Client: The target is a bacterial acyl carrier protein: METITRKKIEQSCLQTIAVEMGLKSNDLNTEMNLRDDLDIVSLDAMNIIMALEDEFKIEADIETVLEMQKVSDIIDHLEIRINS

The starting binder is a nanobody: EVQLVESGGGLVQPGGSLTLSCAASGSTSDLNVMAWYRQAPGKKRELVAGIARSGYAHYMDSVKGRFTISRDNAKNSVYLQMNSLRAEDTAVYYCTANVDDPERDVVYLYWGQGTLVTVSS

Predicted complex (target, then binder):
Amino acid sequence: METITRKKIEQSCLQTIAVEMGLKSNDLNTEMNLRDDLDIVSLDAMNIIMALEDEFKIEADIETVLEMQKVSDIIDHLEIRINS
Amino acid sequence: EVQLVESGGGLVQPGGSLTLSCAASGSTSDLNVMAWYRQAPGKKRELVAGIARSGYAHYMDSVKGRFTISRDNAKNSVYLQMNSLRAEDTAVYYCTANVDDPERDVVYLYWGQGTLVTVSS
């Protein structure tokens, strides 16, 4: 099965955010707000999503990225795109 | 170990509406993504819409604004409200559900039998 569990998607997402923003992944959780909790602005979010899309071999959806607010939105989106 | 049963398909005129329903039974405590696919004759099966457990939804471009996916986690059910139907929406529609198995590091994808939607005058 060429699918990826939600747990692994979550781990990759938190690790990518940690790397891009210079944070520790252990200090992150999925309910954090991108802007308010992590200071992730739209350009940062685009870079994070592009890195994750490269990792998981999926096509970008720039319009959807602009509407994401929480870390869990990224994970939900990836889960649909990867396992569908 | 998960069974999916679709309903709501039928014959409808262009511009009409249908609601598809899909109920999951069996080992349903760990359902994650639920989705609708469709396959028209001679075409590849394609994702129409998917919905995460949280209610986060993704749609293919051609159905945005016309179709709405929703779910009822208590009933382990997913729905597709299809409005402004067009001839090109004619297809067999399949319900799917994903279940993670973290111990095996794999996601199981379950499929329903499909329900036919025909859009014709």

How does it sit on the target?

Consultant: All structures and binding effects here are computed predictions, not experimental findings. Numbering runs sequentially along each chain, with no antibody scheme.

In the binder's CDR1, N32 and V33 meet target E79. In CDR2, A52, S54, Y56 and H58 lie along the helical stretch from target D73 to R81. In CDR3, D100, D105 and V107 reach the target's N-terminal segment, while framework residues Y37 and L47 rest against target S84.

Client: We are deciding which designs to keep. In the first trial, should the binder substitution D100Y bind worse than the start?

Consultant: Yes, it is predicted to bind far worse. Binder D100 rests on target T5 and hydrogen-bonds to the backbone of R6, despite the like charge of target E79 nearby. The tyrosine variant has no reliable placement, which suggests that the small hydrogen-bond acceptor is worth that repulsion.

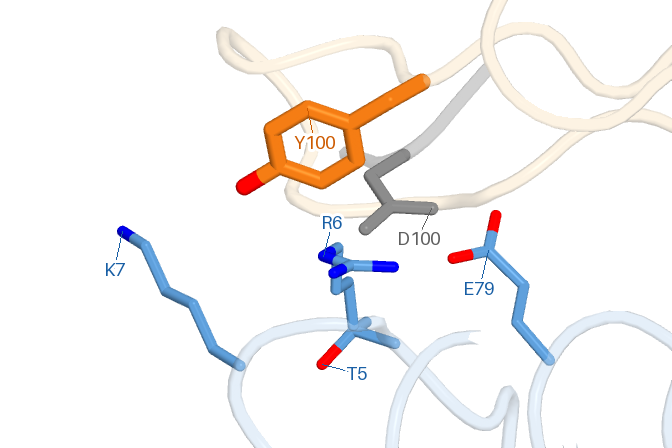
D100Y near target T5, R6 and E79, with the old side chain gray, the new one orange and target residues blue. Each close-up shows one of several predicted models, with close polar atoms joined by dashes; the description keeps to bonds found in a majority of the models.

Client: What's the binding verdict on N98Q?

Consultant: Unfavorable: much weaker predicted binding. Binder N98, in CDR3, only grazes target N83, and the glutamine variant cannot be placed with confidence. So faint a contact doesn't explain why one extra methylene costs so much.

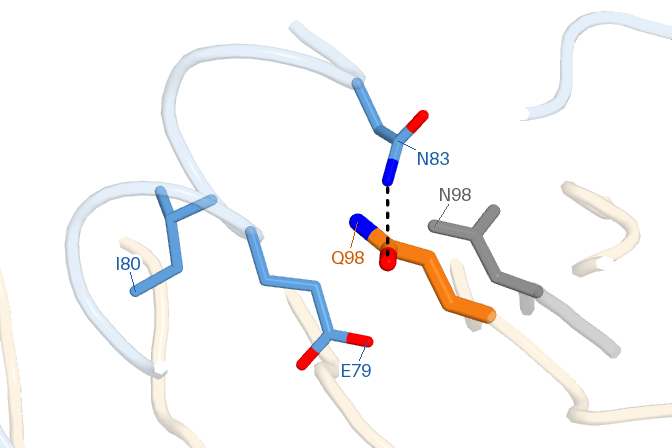
N98Q beside target E79, I80 and N83.

Client: Would N32Y disrupt binding to the target?

Consultant: Yes, severely, according to the prediction. Binder N32 hydrogen-bonds to target E79, whereas tyrosine leaves the docking uncertain. A rigid ring may be too bulky for this polar spot.

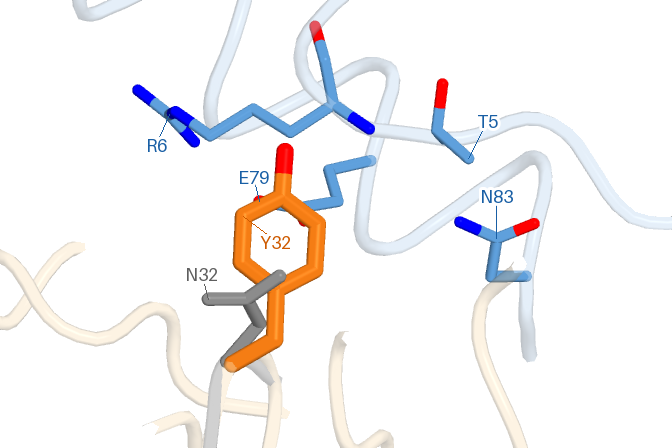
N32Y laid onto the earlier design's pose, near target R6, E79 and N83.

Client: Classify the effect of A52T on affinity: enhancing, neutral or detrimental?

Consultant: Strongly detrimental, as modelled. Binder A52 sits against target D76, and no dependable arrangement emerges with threonine. Its branched side chain probably needs more room than the helix leaves.

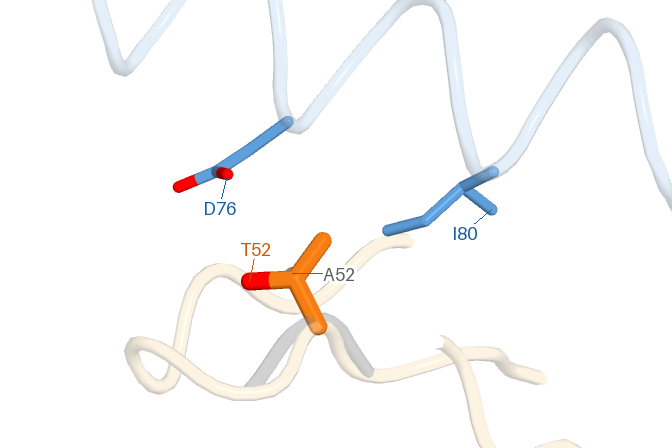
A52T overlaid on the earlier pose, with target D76 and I80.

Client: True or false: H58R binds less tightly than the running best.

Consultant: True, it is expected to bind far less tightly. Binder H58 leans on target I80 and R81, while the arginine variant has no trustworthy pose. Bringing a positive charge up to target R81 is a plausible cause.

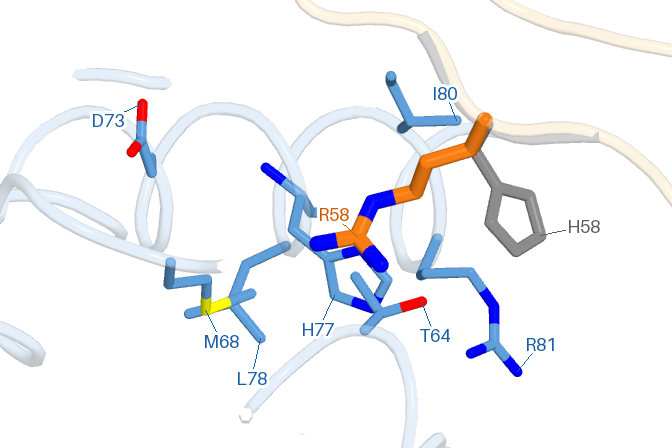
H58R laid onto the earlier pose, near target H77, I80 and R81.

Client: Would you expect A52S to help the binder engage the target?

Consultant: No, I would expect it to hinder engagement greatly. The alanine's contact with target D76 gives way to an unresolved complex. Serine and threonine both add a hydroxyl, so this position may have little tolerance for extra size or polarity.

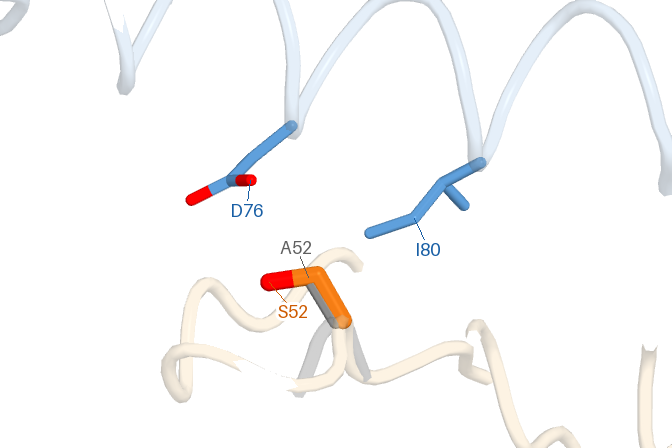
A52S superimposed on the earlier pose, beside target D76 and I80.

Client: Should the D105H variant bind worse than the running best?

Consultant: Yes, far worse in the prediction. Binder D105 forms a salt bridge with target K8. A mostly neutral histidine cannot supply that negative charge, which may be why the variant finds no convincing fit. The start remains the running best.

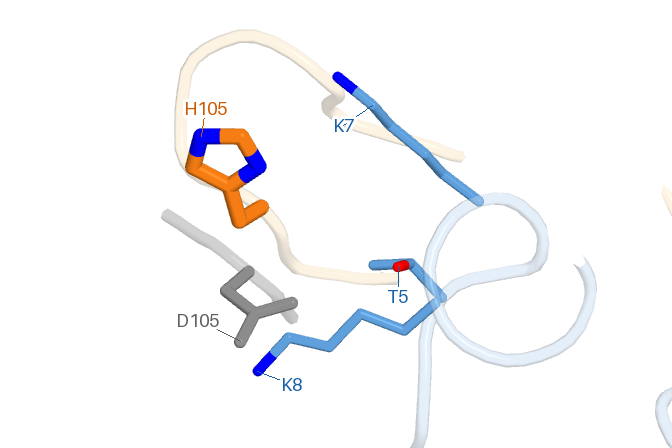
D105H laid onto the earlier pose, with target T5, K7 and K8.

Client: What's the verdict on N98K?

Consultant: Favorable: stronger predicted binding. Where asparagine only brushes target N83, lysine hydrogen-bonds to the backbone of target E79 and I82, although binder V107 loses its contact with target N83. Given how glutamine fares, the benefit probably comes from reach combined with a positive tip, which suits the carbonyls at a helix end. N98K is carried forward.

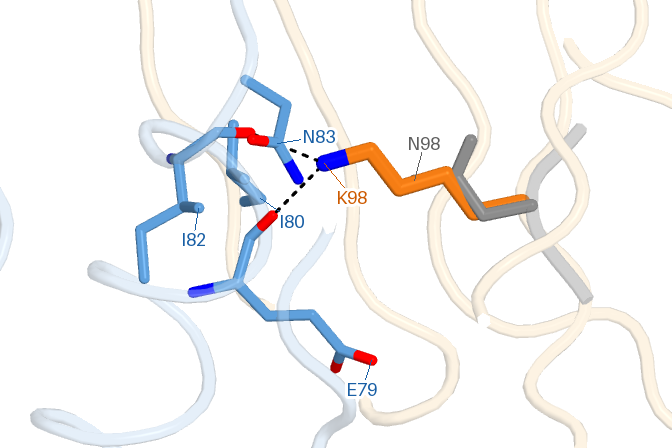
N98K among target E79, I80, I82 and N83.

Client: Would N32Q disrupt binding?

Consultant: No, it is predicted to enhance binding. In the running best, binder N32 now scarcely reaches target E79, whereas glutamine settles against it. A slightly longer, flexible amide seems to close the gap without tyrosine's bulk. N32Q joins N98K in the running best.

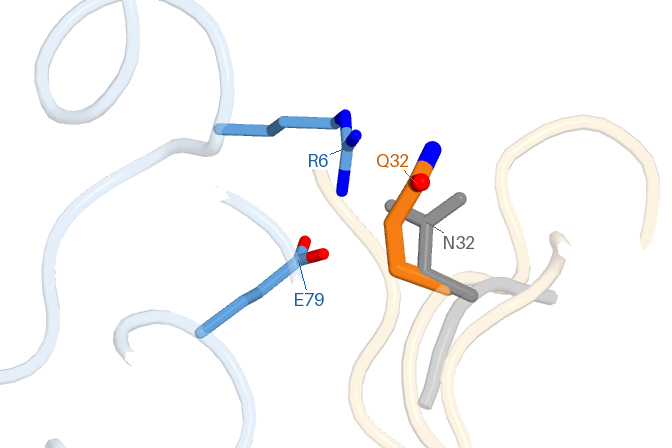
N32Q next to target R6 and E79.

Client: Is Y56R enhancing, neutral or detrimental?

Consultant: Detrimental, with a large drop in computed affinity. Binder Y56 lies across target D73, D76, H77 and I80 and hydrogen-bonds to H77. Arginine yields no credible placement despite the two nearby aspartates, so opposite charge apparently cannot replace the ring's broad contact.

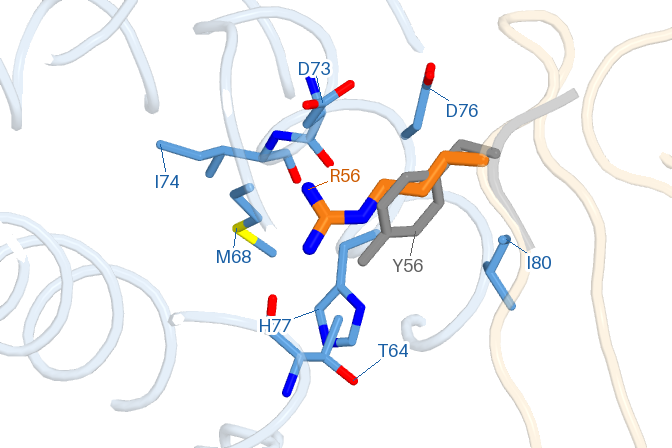
Y56R overlaid on the earlier pose, by target D73, D76, H77 and I80.

Client: True or false: L109K binds less tightly than the running best.

Consultant: False; predicted binding is roughly equal. Binder L109, in CDR3, just skims target S84, and lysine just skims N83 and S84. Neither side chain appears to contribute much, and the leucine stays.

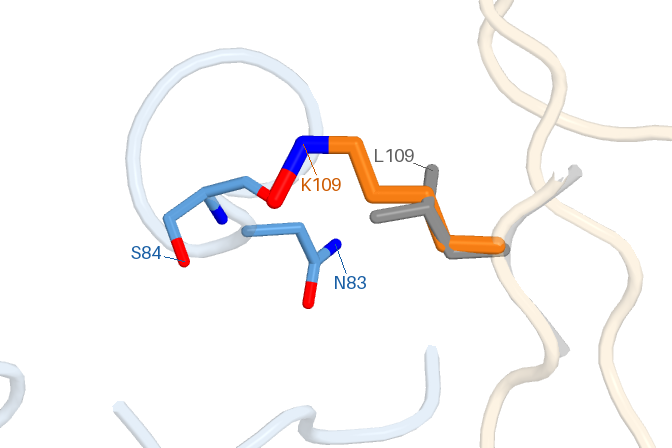
L109K near target N83 and S84.

Client: Would you expect Y56Q to help?

Consultant: No, it is expected to hinder binding badly. Tyrosine covers the target helix and bonds to H77, while the glutamine variant has no well-defined pose. Glutamine and arginine can both form hydrogen bonds, so the missing feature is probably the flat aromatic surface.

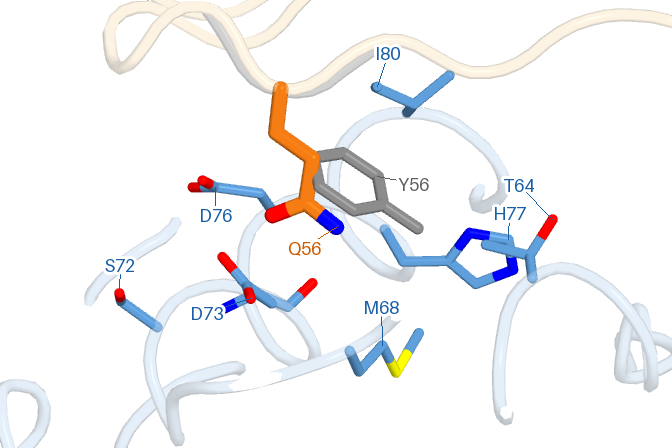
Y56Q laid onto the earlier pose, facing target D73, D76, H77 and I80.

Client: Should S54E bind worse than the running best?

Consultant: Yes, the prediction is far worse. Binder S54 hydrogen-bonds to target D76, and with glutamate the complex cannot be modelled reliably. The likely trouble is a negative charge facing that aspartate.

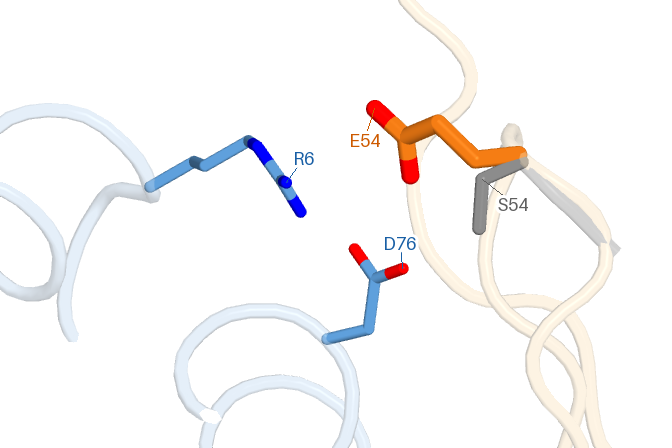
S54E superimposed on the earlier pose, with target R6 and D76.

Client: What's the binding verdict on V107A?

Consultant: Favorable: much stronger predicted binding. Binder V107 rests on target T3, I4 and T5. Alanine keeps the contacts with T3 and T5 and adds a backbone-to-backbone hydrogen bond with T3, probably because a smaller side chain lets the main chains approach.

Other contacts shift too. Binder Y37 gains a hydrogen bond to the backbone of target N83. Binder K98 trades its backbone bonds with target E79 and I82 for one with I4 and a contact with T3, and binder D105 loses a hydrogen bond to target T5. The gain may reflect this whole rearrangement. V107A is carried forward with N32Q+N98K.

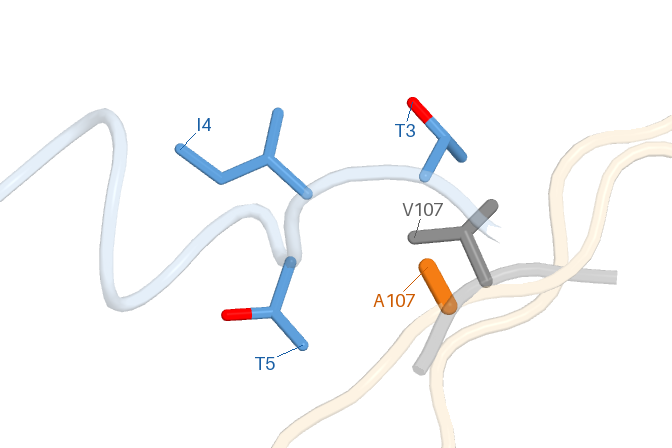
V107A alongside target T3, I4 and T5.

Client: Would V33Y disrupt binding?

Consultant: Yes, modelled binding is weaker. Tyrosine touches target E79 and I80, just as valine does. Elsewhere, binder Q32 gains a contact with target R6, and binder D61 comes near the like-charged target E63. That repulsion might contribute, but the contacts give no clear explanation.

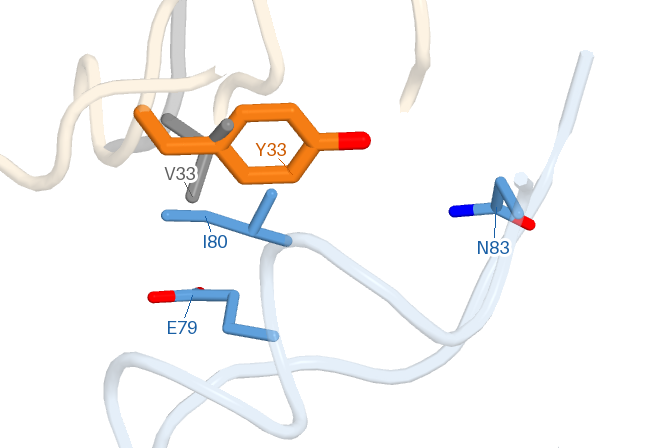
V33Y beside target E79, I80 and N83.

Client: How would you classify the effect of S54R on affinity?

Consultant: Neutral, as predicted. Serine's hydrogen bond to target D76 is replaced by salt bridges to D73 and D76 and a hydrogen bond to S72, but the arginine also approaches the positive target R6. Repulsion and the cost of ordering a long side chain may cancel the gains. The binder keeps S54.

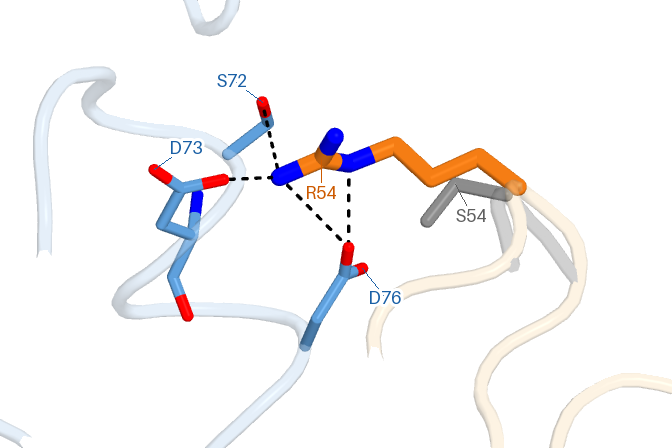
S54R with target S72, D73 and D76.

Client: True or false: K98N binds less tightly than the running best.

Consultant: True, it is predicted to bind less tightly. Binder K98 now touches target T3, hydrogen-bonds to the backbone of I4 and forms a salt bridge with E79. Going back to asparagine leaves only a hydrogen bond to target N83. Lysine seems useful because it links both ends of the target chain, and it stays.

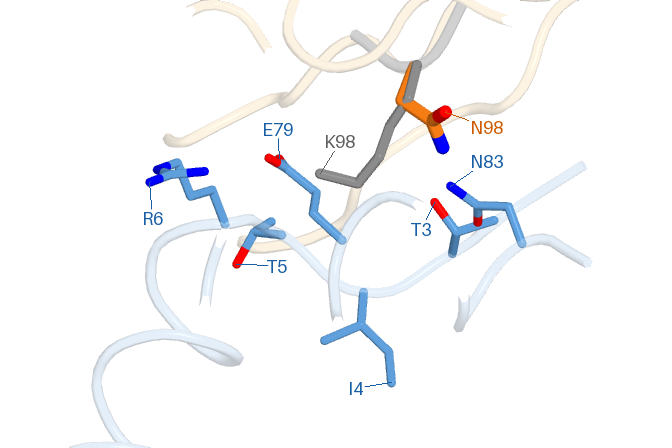
K98N amid target T3, I4, E79 and N83.

Client: Would you expect V106L to help the binder engage?

Consultant: No, modelled engagement seems unaffected. Binder V106, in CDR3, lies against target E2, while leucine makes only glancing contact with E2, T3 and T5. Binder D61 also nears target E63. The added bulk appears to buy nothing, so valine remains.

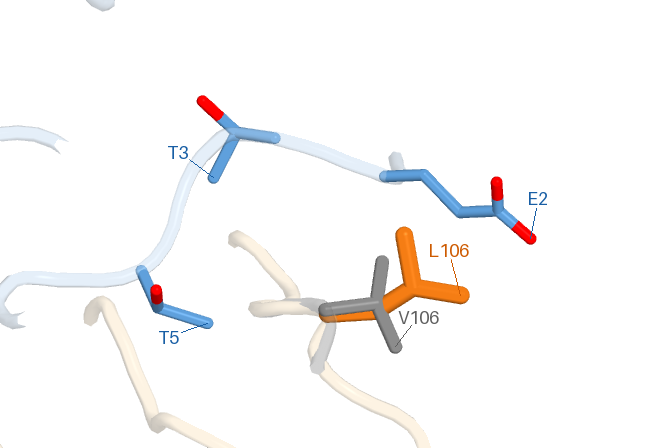
V106L near target E2, T3 and T5.

Client: Should G50L bind worse than the running best?

Consultant: Yes, it is predicted to bind far worse. Binder G50, in CDR2, lightly touches target I80, and the leucine variant cannot be docked with any certainty. Having no side chain here probably leaves room for the target helix.

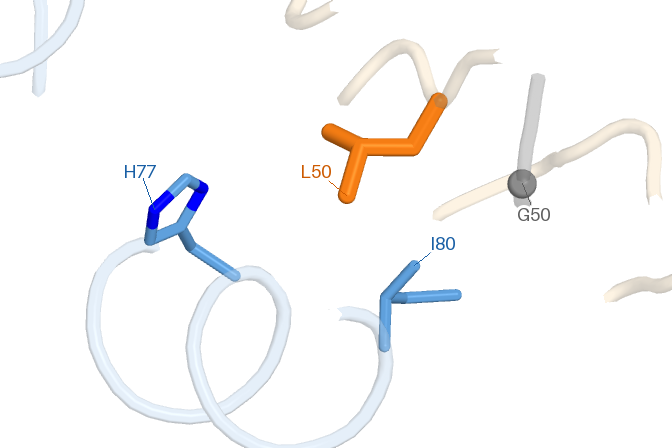
G50L facing target H77 and I80.

Client: Which design ranks best overall?

Consultant: The one with N32Q+N98K+V107A. It is predicted to bind far better than the start, and its interface is modelled with confidence. Its sequence is: EVQLVESGGGLVQPGGSLTLSCAASGSTSDLQVMAWYRQAPGKKRELVAGIARSGYAHYMDSVKGRFTISRDNAKNSVYLQMNSLRAEDTAVYYCTAKVDDPERDVAYLYWGQGTLVTVSS

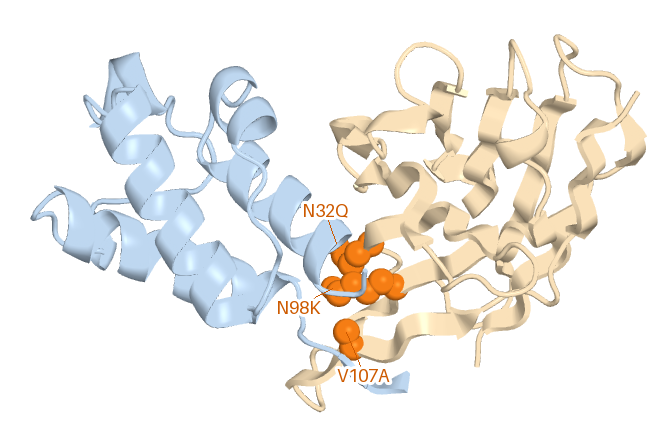
The whole final complex, with the target pale blue, the binder pale orange and the side chains of N32Q+N98K+V107A as orange spheres.

Client: So what does this target want from a binder?

Consultant: The predictions favor a binder that holds the target's C-terminal helix and N-terminal segment together. On the helix, they favor an aromatic ring at binder position 56, histidine at 58 against target I80 and R81, and very small residues at 50 and 52. Binder position 54 takes serine or arginine, both able to donate a hydrogen bond to target D76. Beside target E79, they favor a flexible glutamine at binder position 32 and a compact valine at 33.

In CDR3, they favor lysine at 98 to bridge target E79 and the backbone of I4, and alanine at 107, where the main chain pairs with target T3. Binder L109 extends that pairing to target M1. Aspartates suit binder positions 100 and 105, meeting the backbone of target R6 and the charge of K8. Binder positions 106 and 109 look more tolerant, though each has only one substitution to judge by.

The predictions argue against enlarging binder positions 50 or 52, putting tyrosine at 32, 33 or 100, placing an acid at 54 or arginine at 58, using an amide at 98, and giving up the ring at 56 or the negative charge at 105.